Substitutions in a minibinder against an HxlR family transcriptional regulator

The starting design is a 75-residue, three-helix minibinder that lays its first and third helices against a DNA-binding transcriptional regulator of the HxlR family from Actinomycetes. All structures here are modeled, and every effect on binding is a prediction drawn from them, not a measurement.

Target sequence: MSTAAAGPAVGDPGARPVVASTPGERTVVTGRQREECPVTAVLRRVGDKWSPAVLRLLGERPHGYNELDRAIEGISRRVLTRTLRALEAEGYVRRAALGAPPARVEYSLTDQGASLRELLFVLGQWAIAHRPGPVLEAETTSD

Starting binder sequence: SGAAVVAILLAMREFAQGSVGTKKERTEEMKELEETLEKLIKDHNISPLVAKFLRDLFKALKKWAEKNGFIKPDQ

Structure prediction before any mutation:
């Protein structure tokens, strides 16, 4: 479980480096070290199917769980729960229990979450502007 | 500005993907990456919110590289 409280919630304080000390001066980043890299974690989140939709909605206003479930077509409750847990653990989303029991649960963006949401928007606009030209195979009519 | 953001993220990814290098060489690469990050933020008017995210990510990348012995700690 990743618990970055400040800066980007993409750091993983996890496993020890495998080749951290090398008397020969040259090092190679191992697969394990690469998986623990905060840049890798951000790119994994950027490429997640559901995280952008959740972040977009929460950037507009806080939402309850059922509101998110209704607003994101096709997401299962299991997947929504897993996505919210990951975003919270990574520091992008805040969960609050409001009111007396049974308390309402409300989700909102942290500062880092708002920053990631804006980054995702910029990437989306870039992708739209740089769509590949028409490709007959992309239309699936010639396969 | 989207192109600059993509370029910055890809440059950070390339640093992290494991090119062969000495600690001295990788330290210089990290310095050049920071200079490139700041130049692109300035030259492409990247919004303050996105710029903050990219700078924080760079700081996290630097700490990861220091922790793993790929670059020299700050002096």
């Amino acid at each position: 479980m990743s618990t970055a409280a400040a800066g980007p919630a993409v750091g993983d304080p996890g496993a020890r480096p495998v080749v951290a000390s090398t008397p020969g001066e040259r090092t190679v980043v191992t697969g394990r070290q690469r998986e623990e890299c905060p840049v890798t974690a951000v790119l994994r989140r950027v490429g997640d199917k559901w995280s952008p939709a959740v972040l977009r909605l929460l950037g507009e206003r806080p939402h309850g769980y059922n509101e998110l479930d209704r607003a994101i077509e096709g997401i299962s409750r299991r997947v929504l729960t897993r996505t919210l847990r990951a975003l919270e653990a990574e520091g992008y989303v805040r969960r609050a229990a409001l009111g007396a029991p049974p308390a309402r649960v409300e989700y909102s963006l942290t500062d880092q979450g708002a920053s990631l949401r804006e980054l995702l928007f910029v990437l989306g606009q870039w992708a739209i502007a740089h769509r590949p030209g028409p490709v007959l195979e992309a239309e699936t009519t010639s396969d | 500005s989207g192109a600059a953001v993509v370029a910055i993220l890809l440059a950070m990814r390339e640093f992290a993907q494991g090119s062969v290098g000495t600690k001295k060489e990788r330290t210089e690469e990290m310095k050049e990456l920071e200079e490139t990050l700041e130049k692109l933020i300035k030259d492409h008017n990247i919004s303050p919110l996105v710029a903050k995210f990219l700078r924080d990510l760079f700081k996290a990348l630097k700490k990861w590289a220091e922790k793993n012995g790929f670059i020299k700690p700050d002096q």

The two helices cover a largely nonpolar target surface that includes P38, V39, V42, L43, L119 and W126. The binder loop after helix 1 runs alongside target R26 and T27, and helix 2 adds a salt bridge from binder E25 to target R26. Each candidate is made from, and compared with, the parent sequence, meaning the best design up to that point. All substitutions are in the binder.

(1) Following V6L and F53M, the complex with the target is predicted to be less stable. Leucine in helix 1 meets target W126 as valine does, and methionine in helix 3 keeps the phenylalanine's contacts with target V42, S115, L116 and L119. A flexible chain may fill that site less well than a ring, but the two substitutions cannot be judged separately. Neither is kept.

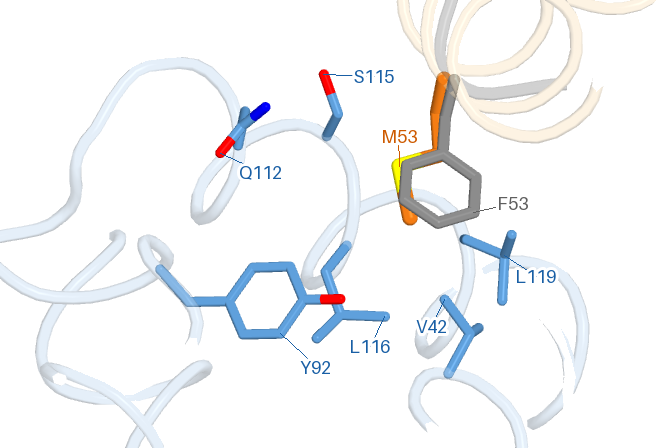
F53M beside target V42, S115, L116 and L119, with the old side chain in gray, the new one in orange and target residues in blue. Here and below, any dashes link polar atoms that lie close in one sampled model; a bond that most other predictions lack is treated as absent in the text.

(2) In the S1V variant, the binder's modeled hold on the target is weaker. Either residue at the N-terminus only grazes target V122. Elsewhere, binder E25 loses its salt bridge to target R26, which may account for the decline, although the link to position 1 is unclear. Serine stays.

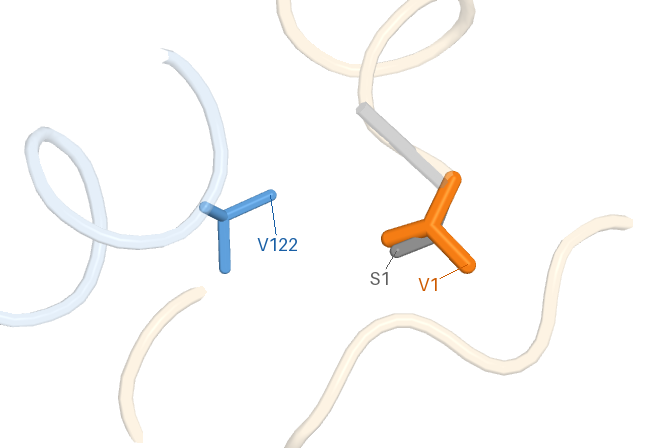
S1V near target V122.

(3) V20Q seems to leave predicted affinity about intact. Both side chains rest against target R26 from the loop after helix 1, suggesting that glutamine's methylene groups can stand in for valine. The parent sequence is unchanged.

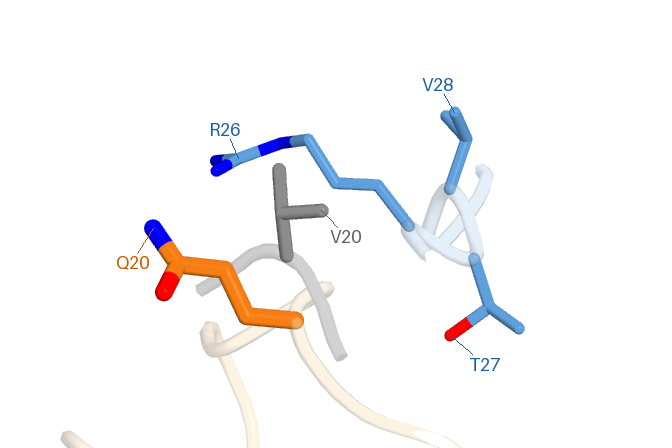
V20Q with target R26, T27 and V28.

(4) Carrying V6H, the binder is expected to attach to the target more firmly. Histidine takes over valine's contact with target W126, while binder V50 and L54 in helix 3 gain contacts with target L119. The flat imidazole ring may suit the tryptophan better than a branched aliphatic group does. V6H enters the parent sequence.

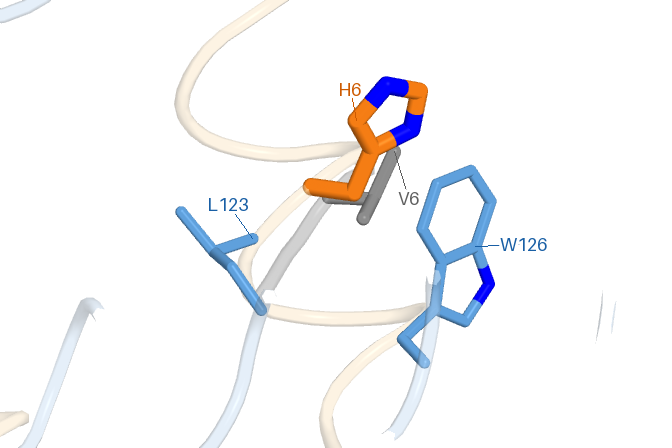
V6H with target L123 and W126.

(5) For F70L, the model expects binding to hold roughly level. In the C-terminal loop, phenylalanine touches target V29 and Q33, whereas leucine touches T27 and V29. Trading one neighbor for another appears to cost little, and F70 is retained.

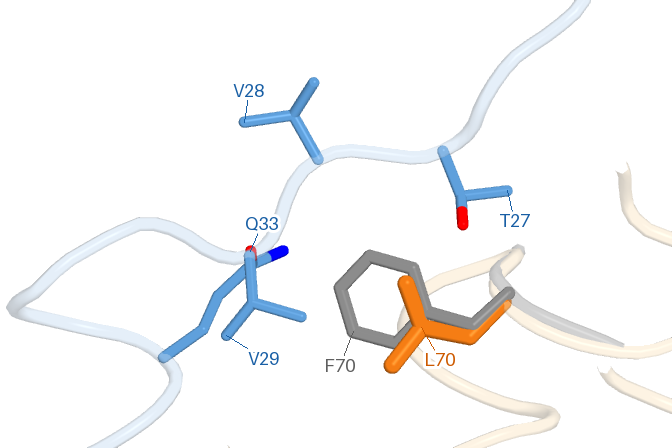
F70L with target T27, V28, V29 and Q33.

(6) For the binder carrying L57M, the computed association with the target is disfavored relative to the parent sequence. This helix 3 position still reaches target V39 and V42 but no longer meets P38. Branched leucine probably spans this nonpolar patch better than linear methionine, and it stays.

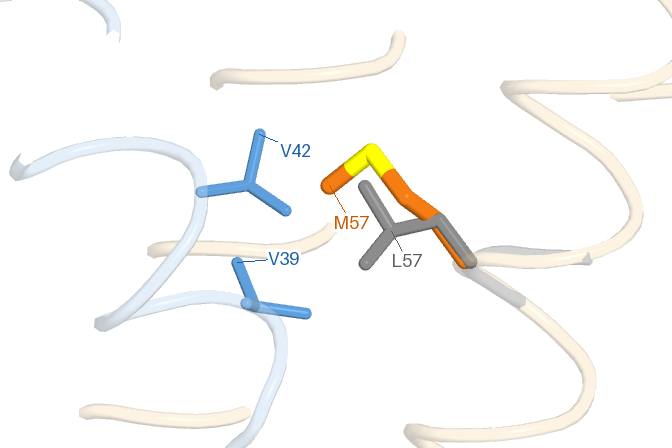
L57M with target V39 and V42, the old binder superimposed on the new pose.

(7) Following G21E, the modeled complex is more stable. The loop keeps its main-chain hydrogen bond to target T27. Binder R26 gains a hydrogen bond to the backbone of that same threonine, and binder H6 and L9 now reach target L136. The glutamate side chain shows no contact of its own, so the benefit may come from restraining a loop that glycine leaves flexible. G21E is carried forward.

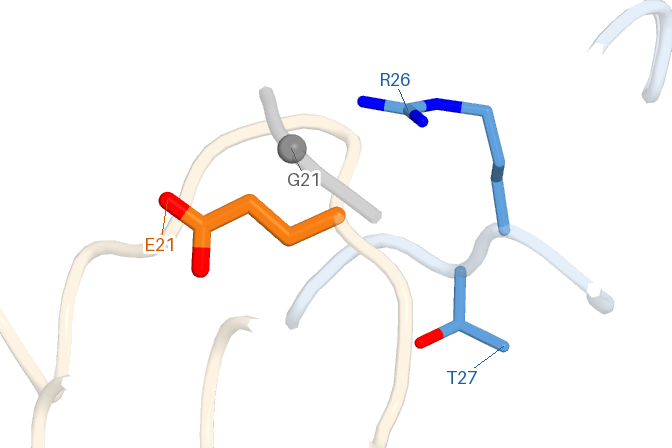
G21E with target R26 and T27.

(8) In the E25I variant, the binder's predicted grip on the target is weaker. Isoleucine in helix 2 cannot form the salt bridge to target R26 and finds no lasting partner. The binder shifts: its L9 gains target L43, but H6 and L9 leave target L136 and V20 leaves target R26. The charge pair plausibly helps to position the binder, and glutamate is kept.

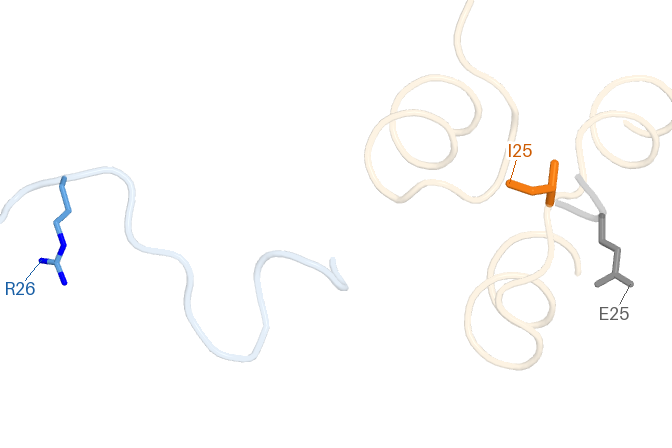
Binder E25I with target R26.

(9) V20S appears to leave computed affinity essentially as it is. Valine's packing against target R26 gives way to a hydrogen bond from the serine backbone to that residue, and binder L9 loses target L136. These changes may offset one another. The parent sequence retains V20.

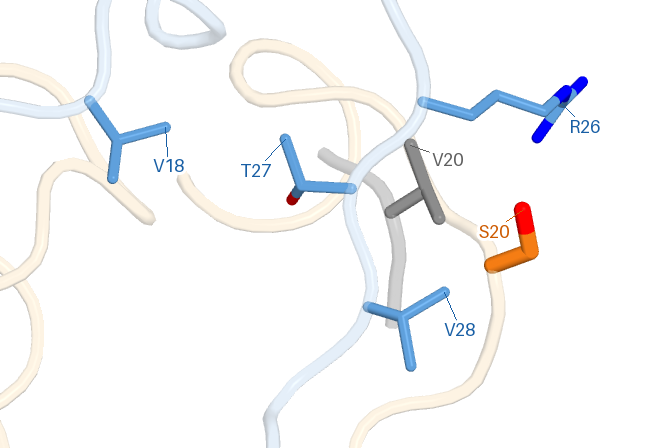
V20S with target V18, R26, T27 and V28.

(10) Carrying R13M, the binder is predicted to attach less firmly. Arginine in helix 1 lies against target L43 and V135, and methionine keeps only L43. Binder H6 and L9 also lose target L136, and binder V50 loses target L119. Arginine's length or charged tip may therefore support packing beyond its own site. The candidate is set aside.

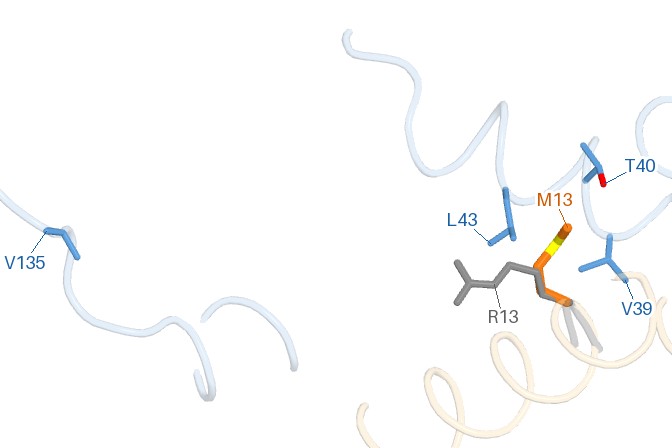
R13M with target V39, T40, L43 and V135.

(11) For A16S with L49S, the model expects binding to rise. Position 16 in helix 1 touches target C37 as before. In helix 3, S49 preserves a backbone hydrogen bond to target S115 and replaces leucine's packing against target S115 and E118 with hydrogen bonds to both. The gain comes although binder H6 and L9 lose target L136. A hydroxyl plausibly suits this polar patch, but neither substitution is tested alone. Both join the parent sequence.

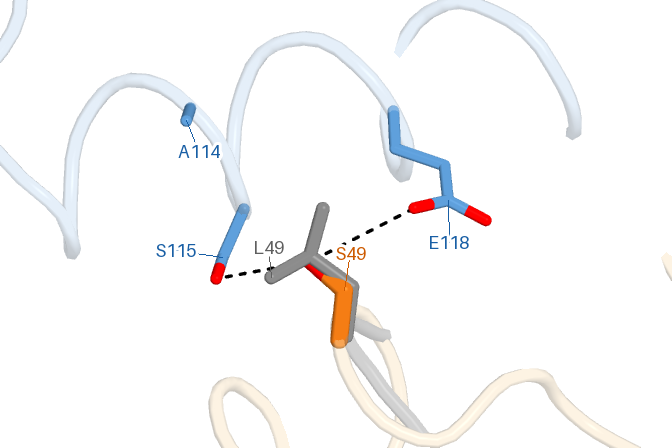
L49S with target A114, S115 and E118.

(12) For the binder carrying G2A, the predicted association is less favorable than for the parent sequence. At the start of helix 1, glycine only brushes target V122, L123 and W126, while alanine settles against V122 and W126. Binder V5 gains target V122, and binder L9 gains target L123. The added contacts do not explain the decline, and glycine stays.

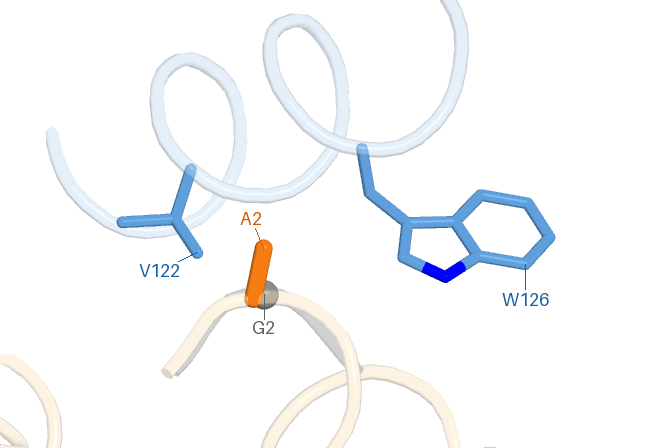
G2A with target V122 and W126.

(13) Following G2N, the complex is computed to be less stable. Asparagine also rests on target V122 and W126, while binder V5 gains target V122 and binder L9 gains target L119 and L123. Since a nonpolar and a polar replacement both fall short, a side chain here may disturb the seating of helix 1. G2 is again retained.

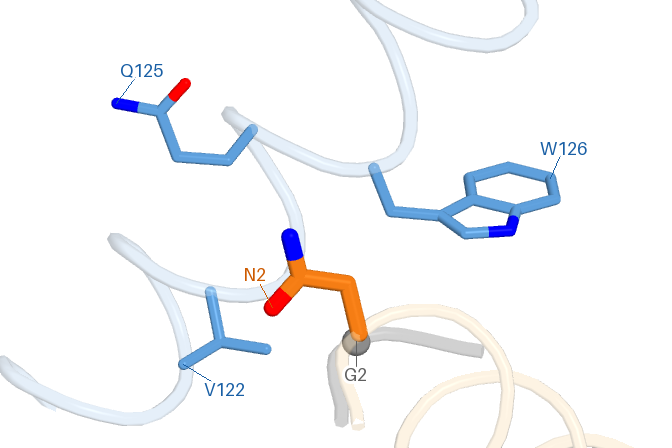
G2N with target V122, Q125 and W126.

(14) In the variant with H6I and E21G, the binder's modeled hold is far weaker. Isoleucine keeps target W126 and adds L123. Glycine loses the main-chain hydrogen bond to target T27 and only skims target E25 and T27. Binder V20 and T22 both leave target R26, and V20 also leaves target V28, although binder F70 gains target T27. The loosened loop fits a restraining role for E21, but removing the histidine may also contribute. Neither substitution is kept.

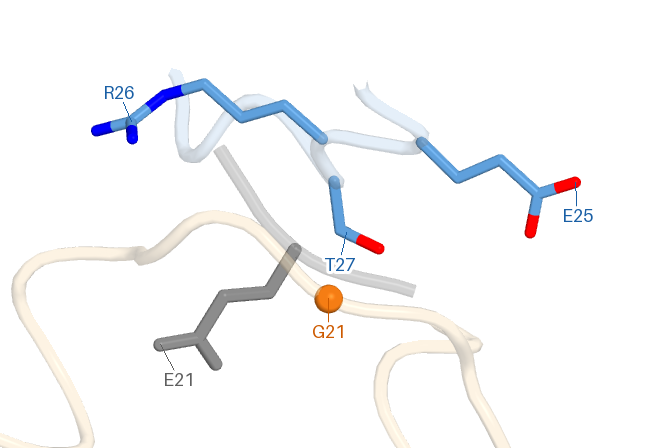
E21G with target E25, R26 and T27.

(15) N68R seems to diminish predicted affinity. Asparagine, late in helix 3, lies against target Q33 and hydrogen bonds to it, whereas arginine makes no persistent contact. The binder moves, giving up the contacts of its V20 with target R26 and V28 and the backbone bond from E21 to target T27. New contacts from binder L9 to target L43 and from binder W64 to the target E35 backbone evidently do not compensate. The short amide probably fits this site better, and it stays.

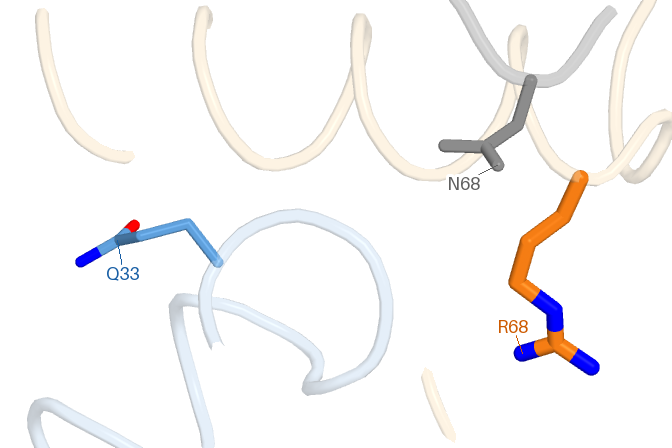
N68R with target Q33.

(16) Carrying S47Q and V50E, the binder is expected to attach far less firmly. In the loop before helix 3, glutamine loses serine's hydrogen bond to target E118. Position 50 exchanges target L119 for V122 while remaining against E118, and binder S49 loses a hydrogen bond to target S115. Repulsion between neighboring carboxylates and the broken hydrogen bonds are both likely costs, in unknown proportion. The parent sequence stands.

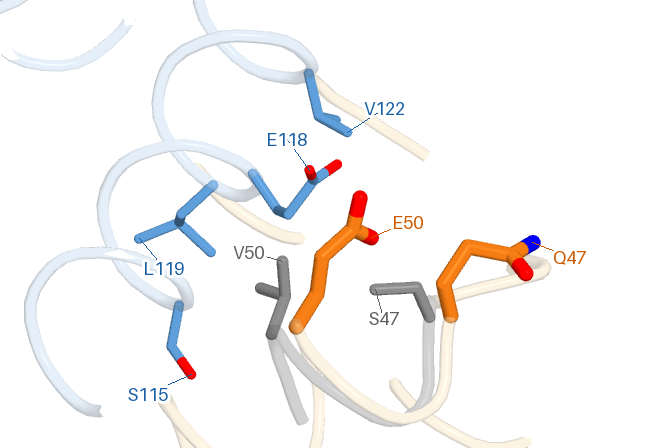
S47Q and V50E with target S115, E118, L119 and V122.

(17) For M12I, the model expects binding to fall sharply. Both residues meet target V39 from helix 1, so the contacts offer no explanation. Isoleucine's shorter, beta-branched side chain may fit poorly where methionine can extend and bend. M12 is kept.

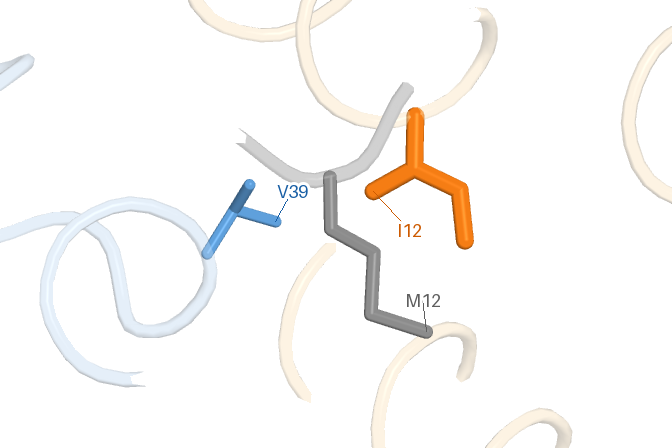
M12I with target V39.

(18) For the binder carrying L9F and E21A, the computed association is strongly disfavored relative to the parent sequence. Leucine in helix 1 lightly touches target V42, L43, L119 and L123, while phenylalanine presses on the first three, and binder V5 gains target V122. Alanine keeps the main-chain bond to target T27 and adds another from its backbone, but binder R26 loses its bond to the T27 backbone. Crowding by the ring, loss of the glutamate or both could be responsible. Neither substitution is adopted.

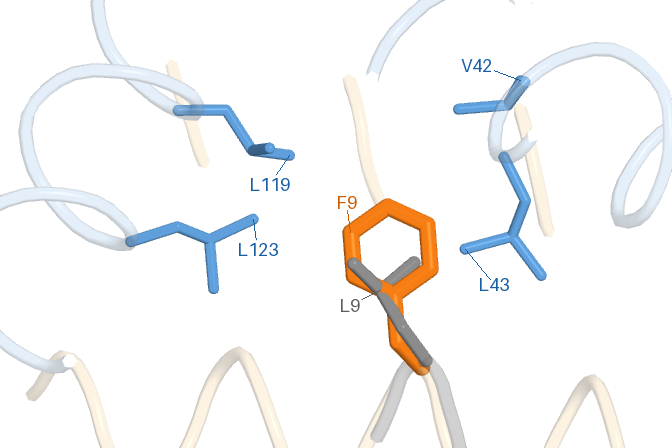
L9F with target V42, L43, L119 and L123.

(19) Following R13I, the complex is predicted to be less stable. Isoleucine preserves the contact with target L43, and binder V5 gains target V122, so no lost contact accounts for the result. As with methionine, a purely nonpolar side chain seems an incomplete replacement for arginine, which stays.

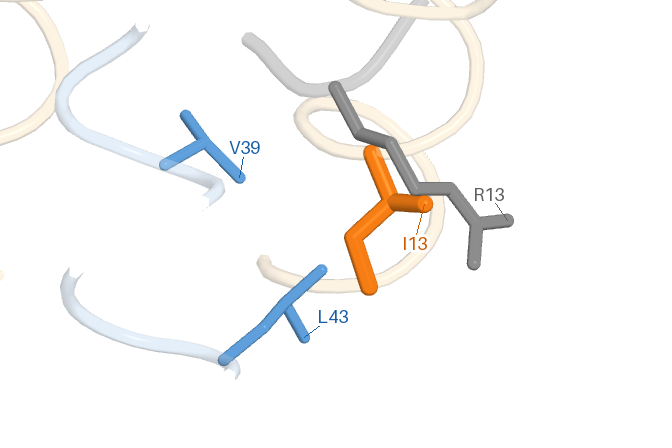
R13I with target V39 and L43.

The best design overall is candidate 11, which carries V6H, A16S, G21E and L49S. It is predicted to bind far better than the starting design, and its interface is modeled with confidence.

Final binder sequence: SGAAVHAILLAMREFSQGSVETKKERTEEMKELEETLEKLIKDHNISPSVAKFLRDLFKALKKWAEKNGFIKPDQ

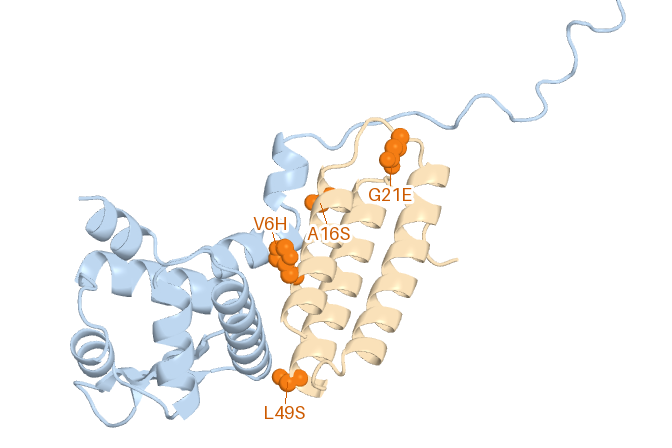
The whole final complex, with the target in pale blue, the binder in pale orange and side chains that differ from the start as orange spheres.

The predictions favor a binder with a closely fitted nonpolar center. Binder M12, F53, L57, L61 and W64 together cover target P38, V39, V42 and L119, and shape appears to matter: methionine is strongly preferred to isoleucine at position 12, and leucine is preferred to methionine at 57. In helix 1, histidine at 6 against target W126, arginine at 13 against target L43 and glycine at 2 are also favored.

Around that center, the predictions favor matched polar groups: binder E25 opposite target R26, binder N68 opposite target Q33, and glutamate over glycine at 21, where the backbone pairs with target T27. Serines at 47 and 49 appear to suit the patch formed by target S115 and E118, though that evidence comes from paired substitutions. Binder positions 20 and 70 tolerate the replacements tried.

The predictions argue against removing the salt bridge, placing arginine at 68 or making position 13 nonpolar. With less certainty, they also disfavor an acid at 50 beside target E118 and an aromatic ring at 9. Added contacts alone, as at position 2, do not ensure better predicted binding.